The starting design was a 93-residue helical minibinder that sat against a glutaredoxin family protein from an unclassified Caballeronia, making contact through its third and fourth helices.

Target sequence: MSQSPGAPFILYGRAWCHLCEDMRAELEPIAEQFGRAILWIDIDEDPALEARYDERVPVLMLAGVELCQYRLDANAVRAALDQG

Starting design: GILDEMIEAILNLIFDEVPDDPEAKESFREFFEEVRDKIRRKSRKGELSKKDMEEYMHRLYDLIKKNGLSDEVIAKAESRLKKLFKHFIKKND

Folding the sequences together gives this model.
Amino acid sequence: MSQSPGAPFILYGRAWCHLCEDMRAELEPIAEQFGRAILWIDIDEDPALEARYDERVPVLMLAGVELCQYRLDANAVRAALDQG
Amino acid sequence: GILDEMIEAILNLIFDEVPDDPEAKESFREFFEEVRDKIRRKSRKGELSKKDMEEYMHRLYDLIKKNGLSDEVIAKAESRLKKLFKHFIKKND
Repeated sequence: MSQSPGAPFILYGRAWCHLCEDMRAELEPIAEQFGRAILWIDIDEDPALEARYDERVPVLMLAGVELCQYRLDANAVRAALDQG
Repeated sequence: GILDEMIEAILNLIFDEVPDDPEAKESFREFFEEVRDKIRRKSRKGELSKKDMEEYMHRLYDLIKKNGLSDEVIAKAESRLKKLFKHFIKKND
């Protein structure tokens, strides 16, 4: 398939970030249920991203909208997916 | 120097969340004494490594979970400890 049926989740995080690992693990079954990809972006690989997201990770985005920070908000995620 | 300043900033962040818990404060102080000693010894020799950082990042998380720090403090402390190690690993060059 050359296209996904919906926008991917974008998860800003970093290596050695336990909150990031927890959020990713909690998001994976939800993303799978709704057929959405998760794009992991390591902010430490880009100085502009590090400046923007440092000490704020993890940050979860869908279609340009921030859904949650630090801990997964399953209600916010499911609400965003119900609209699409 | 800068090592001491960076460690003190992290300790102050943590201590603000455990103001009435001297046992927690001592545990974090002992942990960061080990970090200071490791960095001083290995950075001077050019031997400080990513594996050293990984060891202490794991141990910091264990202490954080044991003491129930807030998510914001977890994120800040992990970021700052990683930056501390990366700063002195770069000085190996």

The binder's third helix rested on the target's Trp16 and His18. Its fourth ran from the target's Leu19, Tyr70 and Arg71 to a charged patch formed by Arg14, Asp44, Asp54 and Glu55. Every structure and outcome described here was computed, and none was measured in a lab. Each variant was built on the best design so far, the reference, and compared with it. Mutations always refer to the binder.

The first variant was E78R/R80K. Glu78 hydrogen-bonded to the backbone and side chain of target His18, while Arg80 formed a salt bridge with target Glu55. With these mutations, predicted binding weakened sharply, and the binder could not be placed reliably. Arginine cannot accept hydrogen bonds as glutamate does, which may explain the loss, though the shorter lysine could also have contributed.

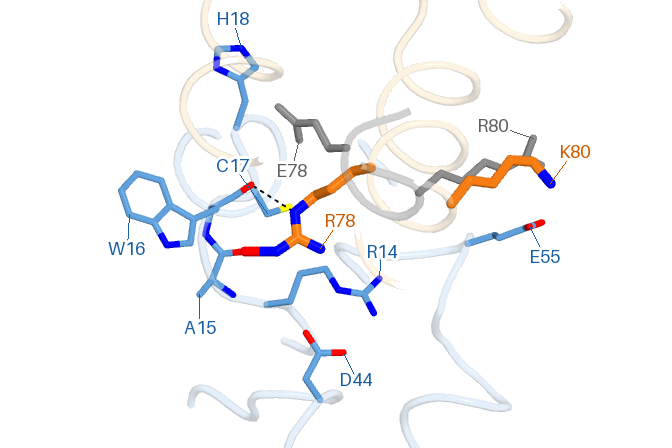
E78R/R80K near target His18 and Glu55, with old side chains in gray, new ones in orange and target residues in blue. Each close-up shows one of several predicted models, with close polar atoms joined by dashes; a bond that most other predictions lack is treated as absent in the text.

R80N/K83R changed the residues that formed salt bridges with target Glu55 and Asp54, respectively. For this variant, binding was predicted to deteriorate. Asn80 managed a hydrogen bond to Glu55, but Arg83 only grazed the acidic pair. Giving up both salt bridges was the likely cost.

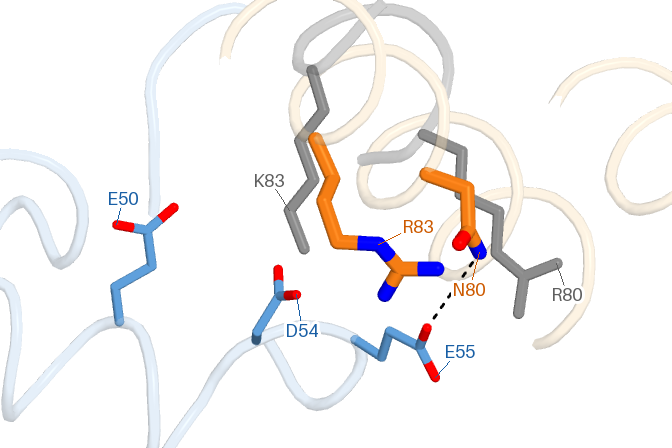
R80N/K83R beside target Glu50, Asp54 and Glu55.

Next came M53I/K82F. Met53 lay against target Trp16. Lys82 bonded to the target's Ala15 backbone and Asp44, but also sat near the like charge of its Arg14. If these mutations were made, the prediction suggested, binding would be improved, so the variant became the reference. Ile53 kept the tryptophan contact, and Phe82 settled against Ala15 and Trp16, although the binder's Ser79 lost a hydrogen bond to target Asp54. More nonpolar cover for the tryptophan and less charge repulsion could both have helped.

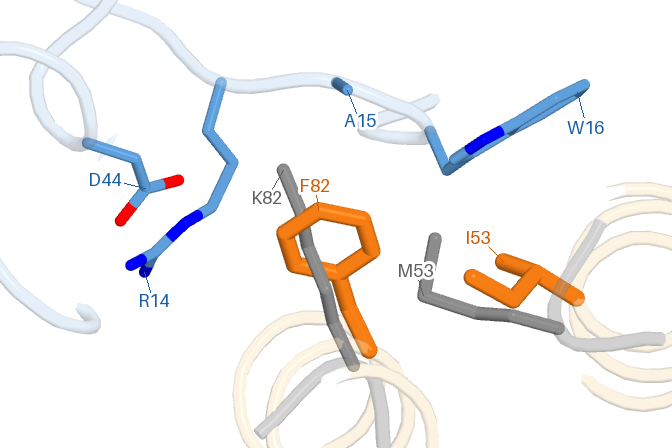
M53I/K82F around target Arg14, Ala15, Trp16 and Asp44.

S79I/R80A replaced Ser79, which now hydrogen-bonded to target Arg14 and touched target Glu55, along with Arg80, that glutamate's salt-bridge partner. With this pair, predicted binding fell steeply, and no dependable bound arrangement emerged. Neither new side chain can hydrogen-bond, which probably left the charged patch poorly satisfied.

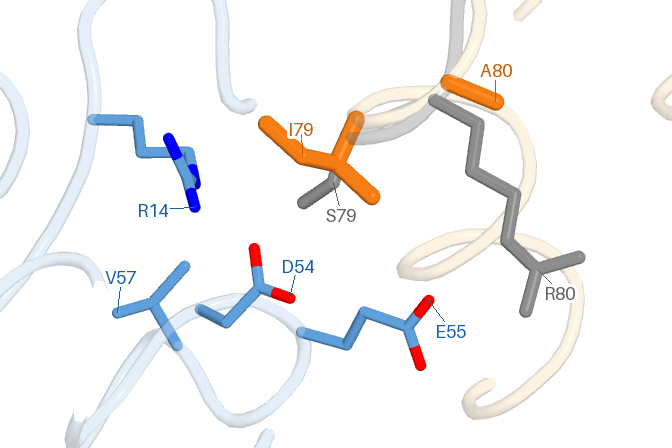
S79I/R80A facing target Arg14, Asp54 and Glu55.

E78I/S79F exchanged the residues hydrogen-bonded to target His18 and Arg14. For this variant, modelled binding deteriorated badly, and the binder's position was again uncertain. Bulky nonpolar groups may have covered polar target atoms without offering them new partners.

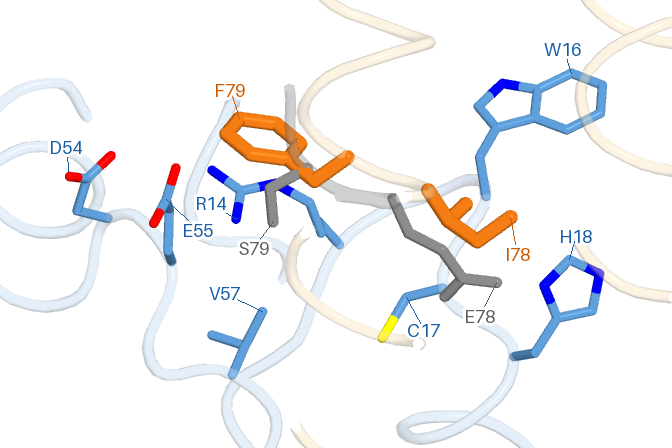
E78I/S79F near target Arg14, His18 and Glu55.

I53M/K76L restored the original methionine in place of the isoleucine touching target Trp16, and changed a lysine that lay along target Glu55. If both were made, binding would be expected to suffer. Met53 only brushed the tryptophan, while Leu76 kept its contact and the binder's Lys83 gained a salt bridge to Glu55. Looser packing or the loss of a positive charge near the acidic loop could account for the decline.

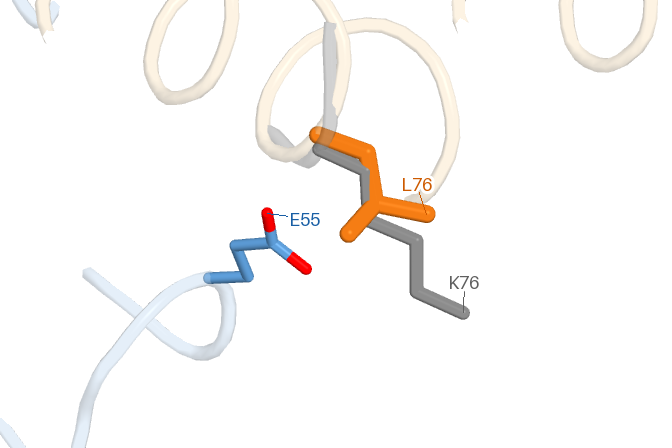
K76L next to target Glu55.

In E54N/R80Y, the outgoing residues were the binder's Glu54, which touched target Trp16, and Arg80, which paired with target Glu55. With these mutations, predicted binding weakened greatly. Yet both new residues kept contact with those partners and hydrogen-bonded to them. The missing salt bridge may have mattered, but the contacts did not explain so large a drop.

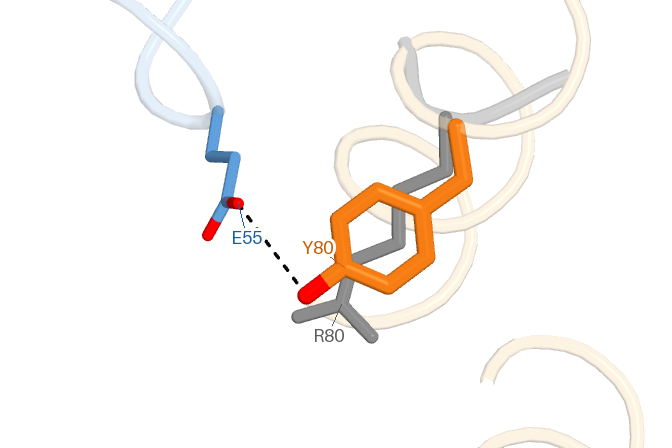
R80Y next to target Glu55.

E78L/F82M altered the glutamate bonded to target His18 and the phenylalanine resting on target Ala15 and Trp16. For this variant, computed binding deteriorated severely. Leu78 made no lasting contact, whereas Met82 reached the target's Arg14 and Trp16. The binder's Ser79 turned from target Glu55 to Asp54, and its Lys83 came close to Arg14. Losing the hydrogen bonds to His18 seemed the likeliest cause.

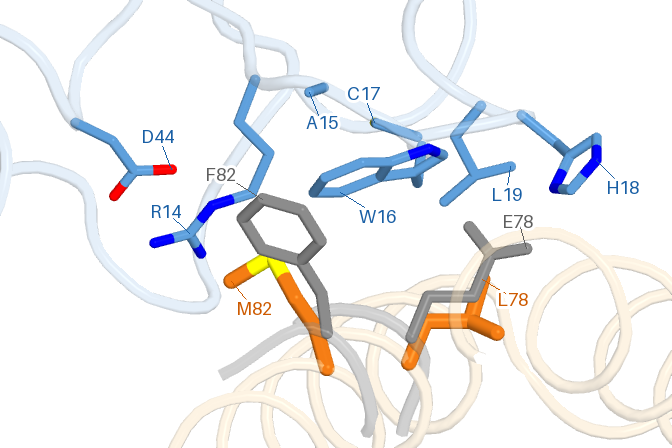
E78L/F82M around target Arg14, Trp16 and His18.

R80F/K83M replaced the basic residues paired with target Glu55 and Asp54. If these changes were made, predicted binding would be heavily compromised. The modelling produced no trustworthy placement, consistent with an acidic loop that favors countercharges over nonpolar neighbors.

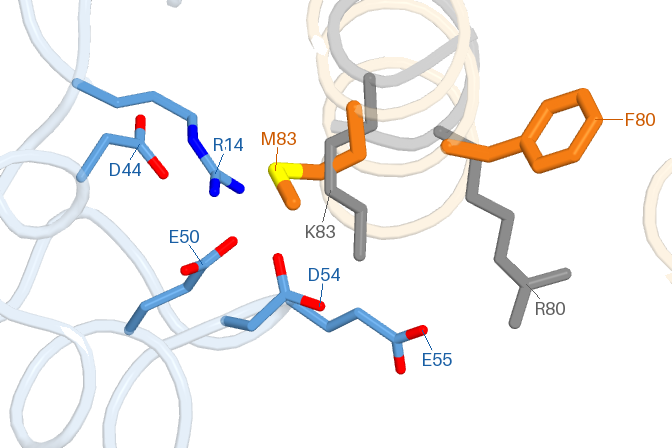
R80F/K83M facing target Glu50, Asp54 and Glu55.

E78A/F82L changed the side chains that met target His18 and the target's Ala15 and Trp16. With this combination, predicted binding weakened. Ala78 had no consistent partner, and Leu82 touched only Trp16, while the binder's Ser79 picked up a hydrogen bond to target Asp54. Every variant lacking Glu78 had fared worse, which suggested that its hold on His18 mattered, though it was never changed alone.

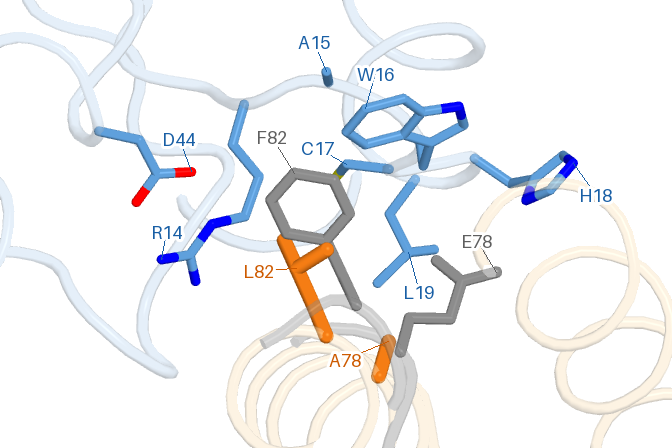
E78A/F82L around target Ala15, Trp16 and His18.

M57N/F82M changed two neighbors of target Trp16, one on each contacting helix, with Phe82 also touching target Ala15. For this variant, binding was predicted to improve, and it became the reference. Asn57 stayed against the tryptophan and added hydrogen bonds to its backbone and to target His18. Met82 lay across the target's Arg14 and Trp16. Elsewhere on the binder, Lys86 replaced Glu54 as a tryptophan contact, and Lys83 gained a salt bridge to target Glu50 while nearing Arg14. The asparagine's polar bonds were a plausible benefit, but could not be separated from the methionine's effect.

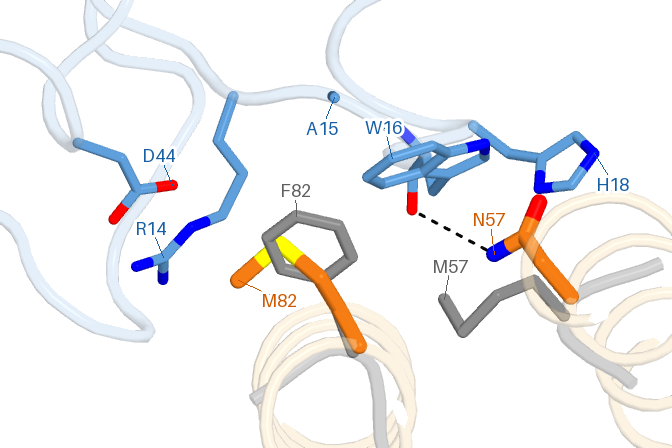
M57N/F82M around target Arg14, Trp16 and His18.

E72P/A75S moved to the start of the fourth helix, where Glu72 and Ala75 both touched target Tyr70. If these mutations were made, binding would be expected to improve, and both were carried into a new reference. The tyrosine contacts remained, and Ser75 hydrogen-bonded to the backbone of target Glu55 and Val57, though the binder's Asn57 lost its bond to target His18. The hydroxyl probably satisfied exposed backbone groups, while proline, which is well tolerated in a helix's first turn, may have stiffened this end.

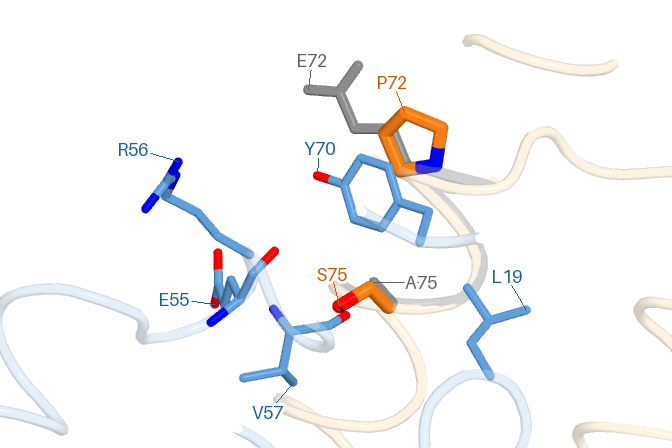
E72P/A75S beside target Glu55, Val57 and Tyr70.

N57Q/M82F lengthened the residue bonded to the target's Trp16 backbone and swapped the methionine on target Arg14 and Trp16 back to phenylalanine. With these changes, predicted binding weakened. Gln57 touched the tryptophan without the backbone bond, and Phe82 returned to target Ala15 and Trp16. The binder's Lys83 traded target Glu50 for Glu55, and its Asp71 slipped off target Leu19. An extra methylene may have put the amide out of register, although the change at 82 could share the blame.

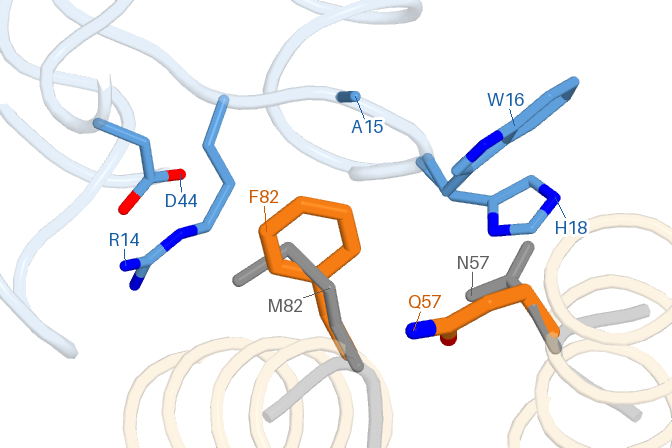
N57Q/M82F around target Arg14, Ala15 and Trp16.

N57A/S79K replaced the binder's hydrogen-bonding partners for the target's Trp16 backbone and Arg14. For this variant, modelled binding deteriorated. Ala57 made only glancing contact with target Trp16 and His18. Lys79 formed salt bridges with target Asp54 and Glu55, but brought positive charge close to Arg14. Those bridges and other new polar contacts apparently failed to offset the repulsion and lost bonds.

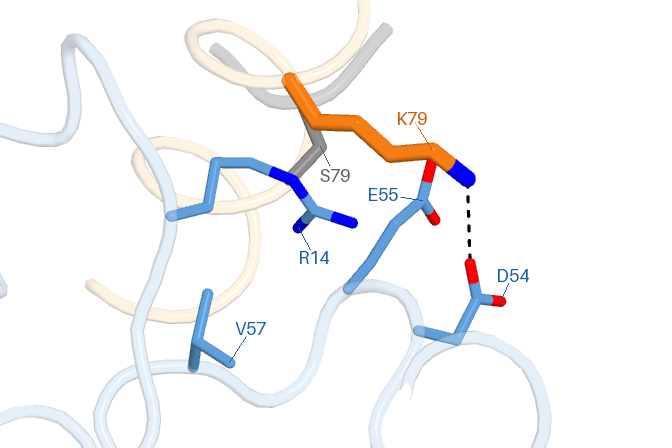
S79K among target Arg14, Asp54 and Glu55.

N57V/R80Y changed the asparagine bonded to target Trp16 and the arginine paired with target Glu55. If the pair were introduced, predicted binding would be compromised. The new valine touched the tryptophan but could not bond to its backbone, and Tyr80 again offered a hydrogen bond in place of a salt bridge. Either loss could explain the result, and the binder's contacts with target Leu19 and Glu55 also thinned.

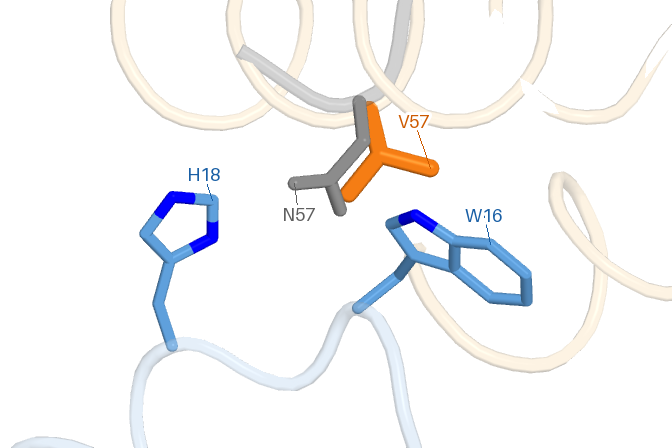
N57V beside target Trp16 and His18.

S75Q/K76H altered the serine bonded to the backbone of target Glu55 and Val57, and the lysine lying against Glu55. With these mutations, predicted binding held roughly steady, so the reference stayed. Gln75 kept the bond to Val57 and nestled against the target's Glu55, Val57 and Tyr70, while His76 preserved the lysine's contact. Broader packing may have made up for the backbone bond that was lost.

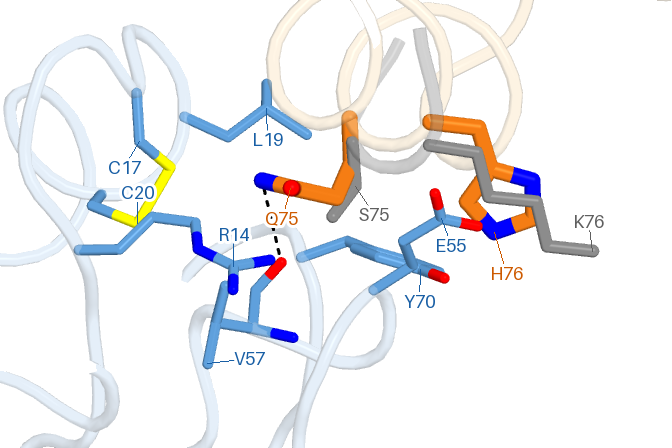
S75Q/K76H near target Glu55, Val57 and Tyr70.

D71P/P72F replaced Asp71, which touched target Leu19 and Tyr70 and formed a salt bridge with target Arg71, and Pro72, which rested on the tyrosine. For this variant, binding was predicted to deteriorate. Both new residues met Tyr70, and the binder's Lys76 gained a salt bridge to target Glu55. However, Pro71 lost the leucine contact and had no charge to offer Arg71, which was probably part of the cost.

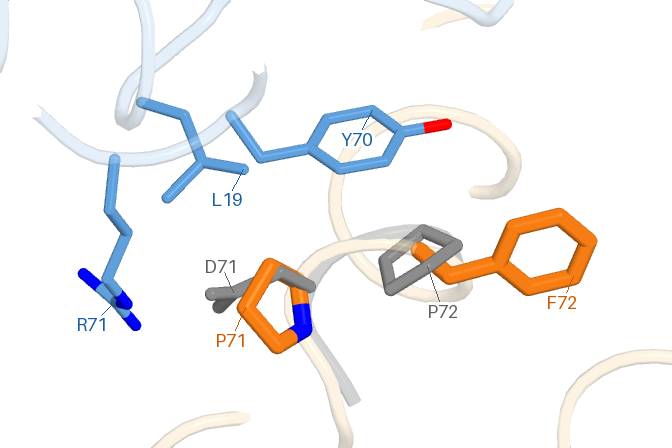
D71P/P72F against target Leu19, Tyr70 and Arg71.

S79E/K86Y changed the serine bonded to target Arg14 and a lysine that skimmed target Trp16. If these mutations were made, predicted binding would be severely compromised. Tyr86 remained peripheral. Glu79 formed a salt bridge with Arg14 but sat close to target Asp54, and the binder's Ser75, Arg80 and Met82 each lost a contact. Position 79 lay between opposite charges, so either sign probably met repulsion, and a small neutral side chain seemed to fit best.

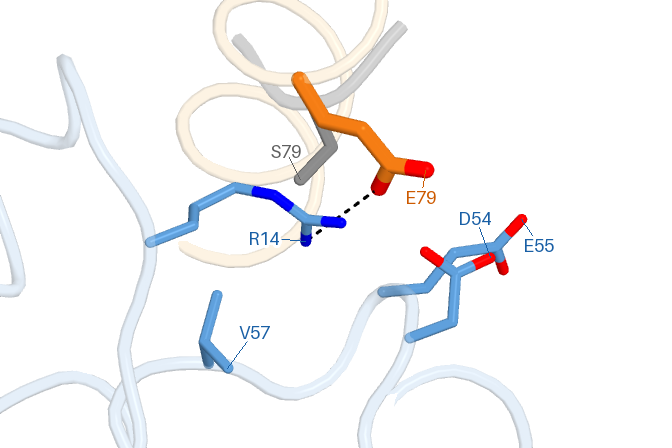
S79E among target Arg14, Asp54 and Glu55.

The best design overall was the reference established by E72P/A75S, carrying M53I/M57N/E72P/A75S/K82M relative to the start. Its predicted binding was far better than the starting design's, and its interface was modelled with confidence.

Final design: GILDEMIEAILNLIFDEVPDDPEAKESFREFFEEVRDKIRRKSRKGELSKKDIEEYNHRLYDLIKKNGLSDPVISKAESRLMKLFKHFIKKND

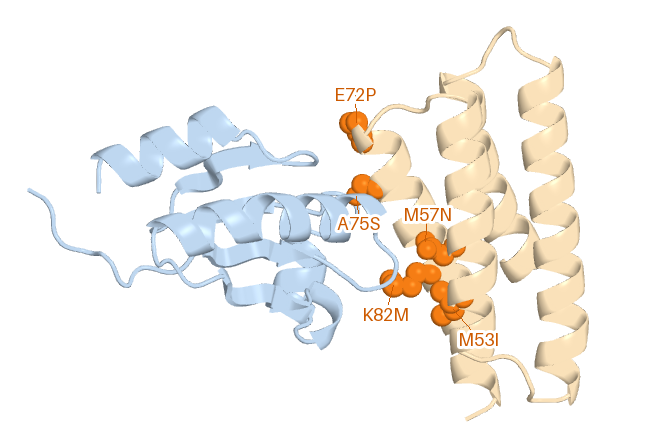
The final complex, with the target in pale blue, the binder in pale orange and side chains that differ from the start as orange spheres.

Because mutations came in pairs, preferences at single positions remained inferences. Around target Trp16, the predictions favored nonpolar cover from the binder's Ile53 and Met82, plus a short amide, Asn57, that reached the backbone. They favored keeping Glu78 to hydrogen-bond with target His18, alongside the contacts of Tyr61 with His18 and Ile74 with target Leu19. Near target Tyr70, they favored Pro72 and a polar residue at 75, serine or glutamine, able to bond to the target's Val57 backbone.

At the charged surfaces, the predictions favored the binder's Asp71 opposite target Arg71, Arg80 opposite target Glu55, and Lys83 opposite target Glu50 and Asp54, with small, neutral Ser79 beside target Arg14. The changes to avoid were replacing Glu78 or Arg80, removing the backbone bond at 57, and putting bulk or either charge at 79.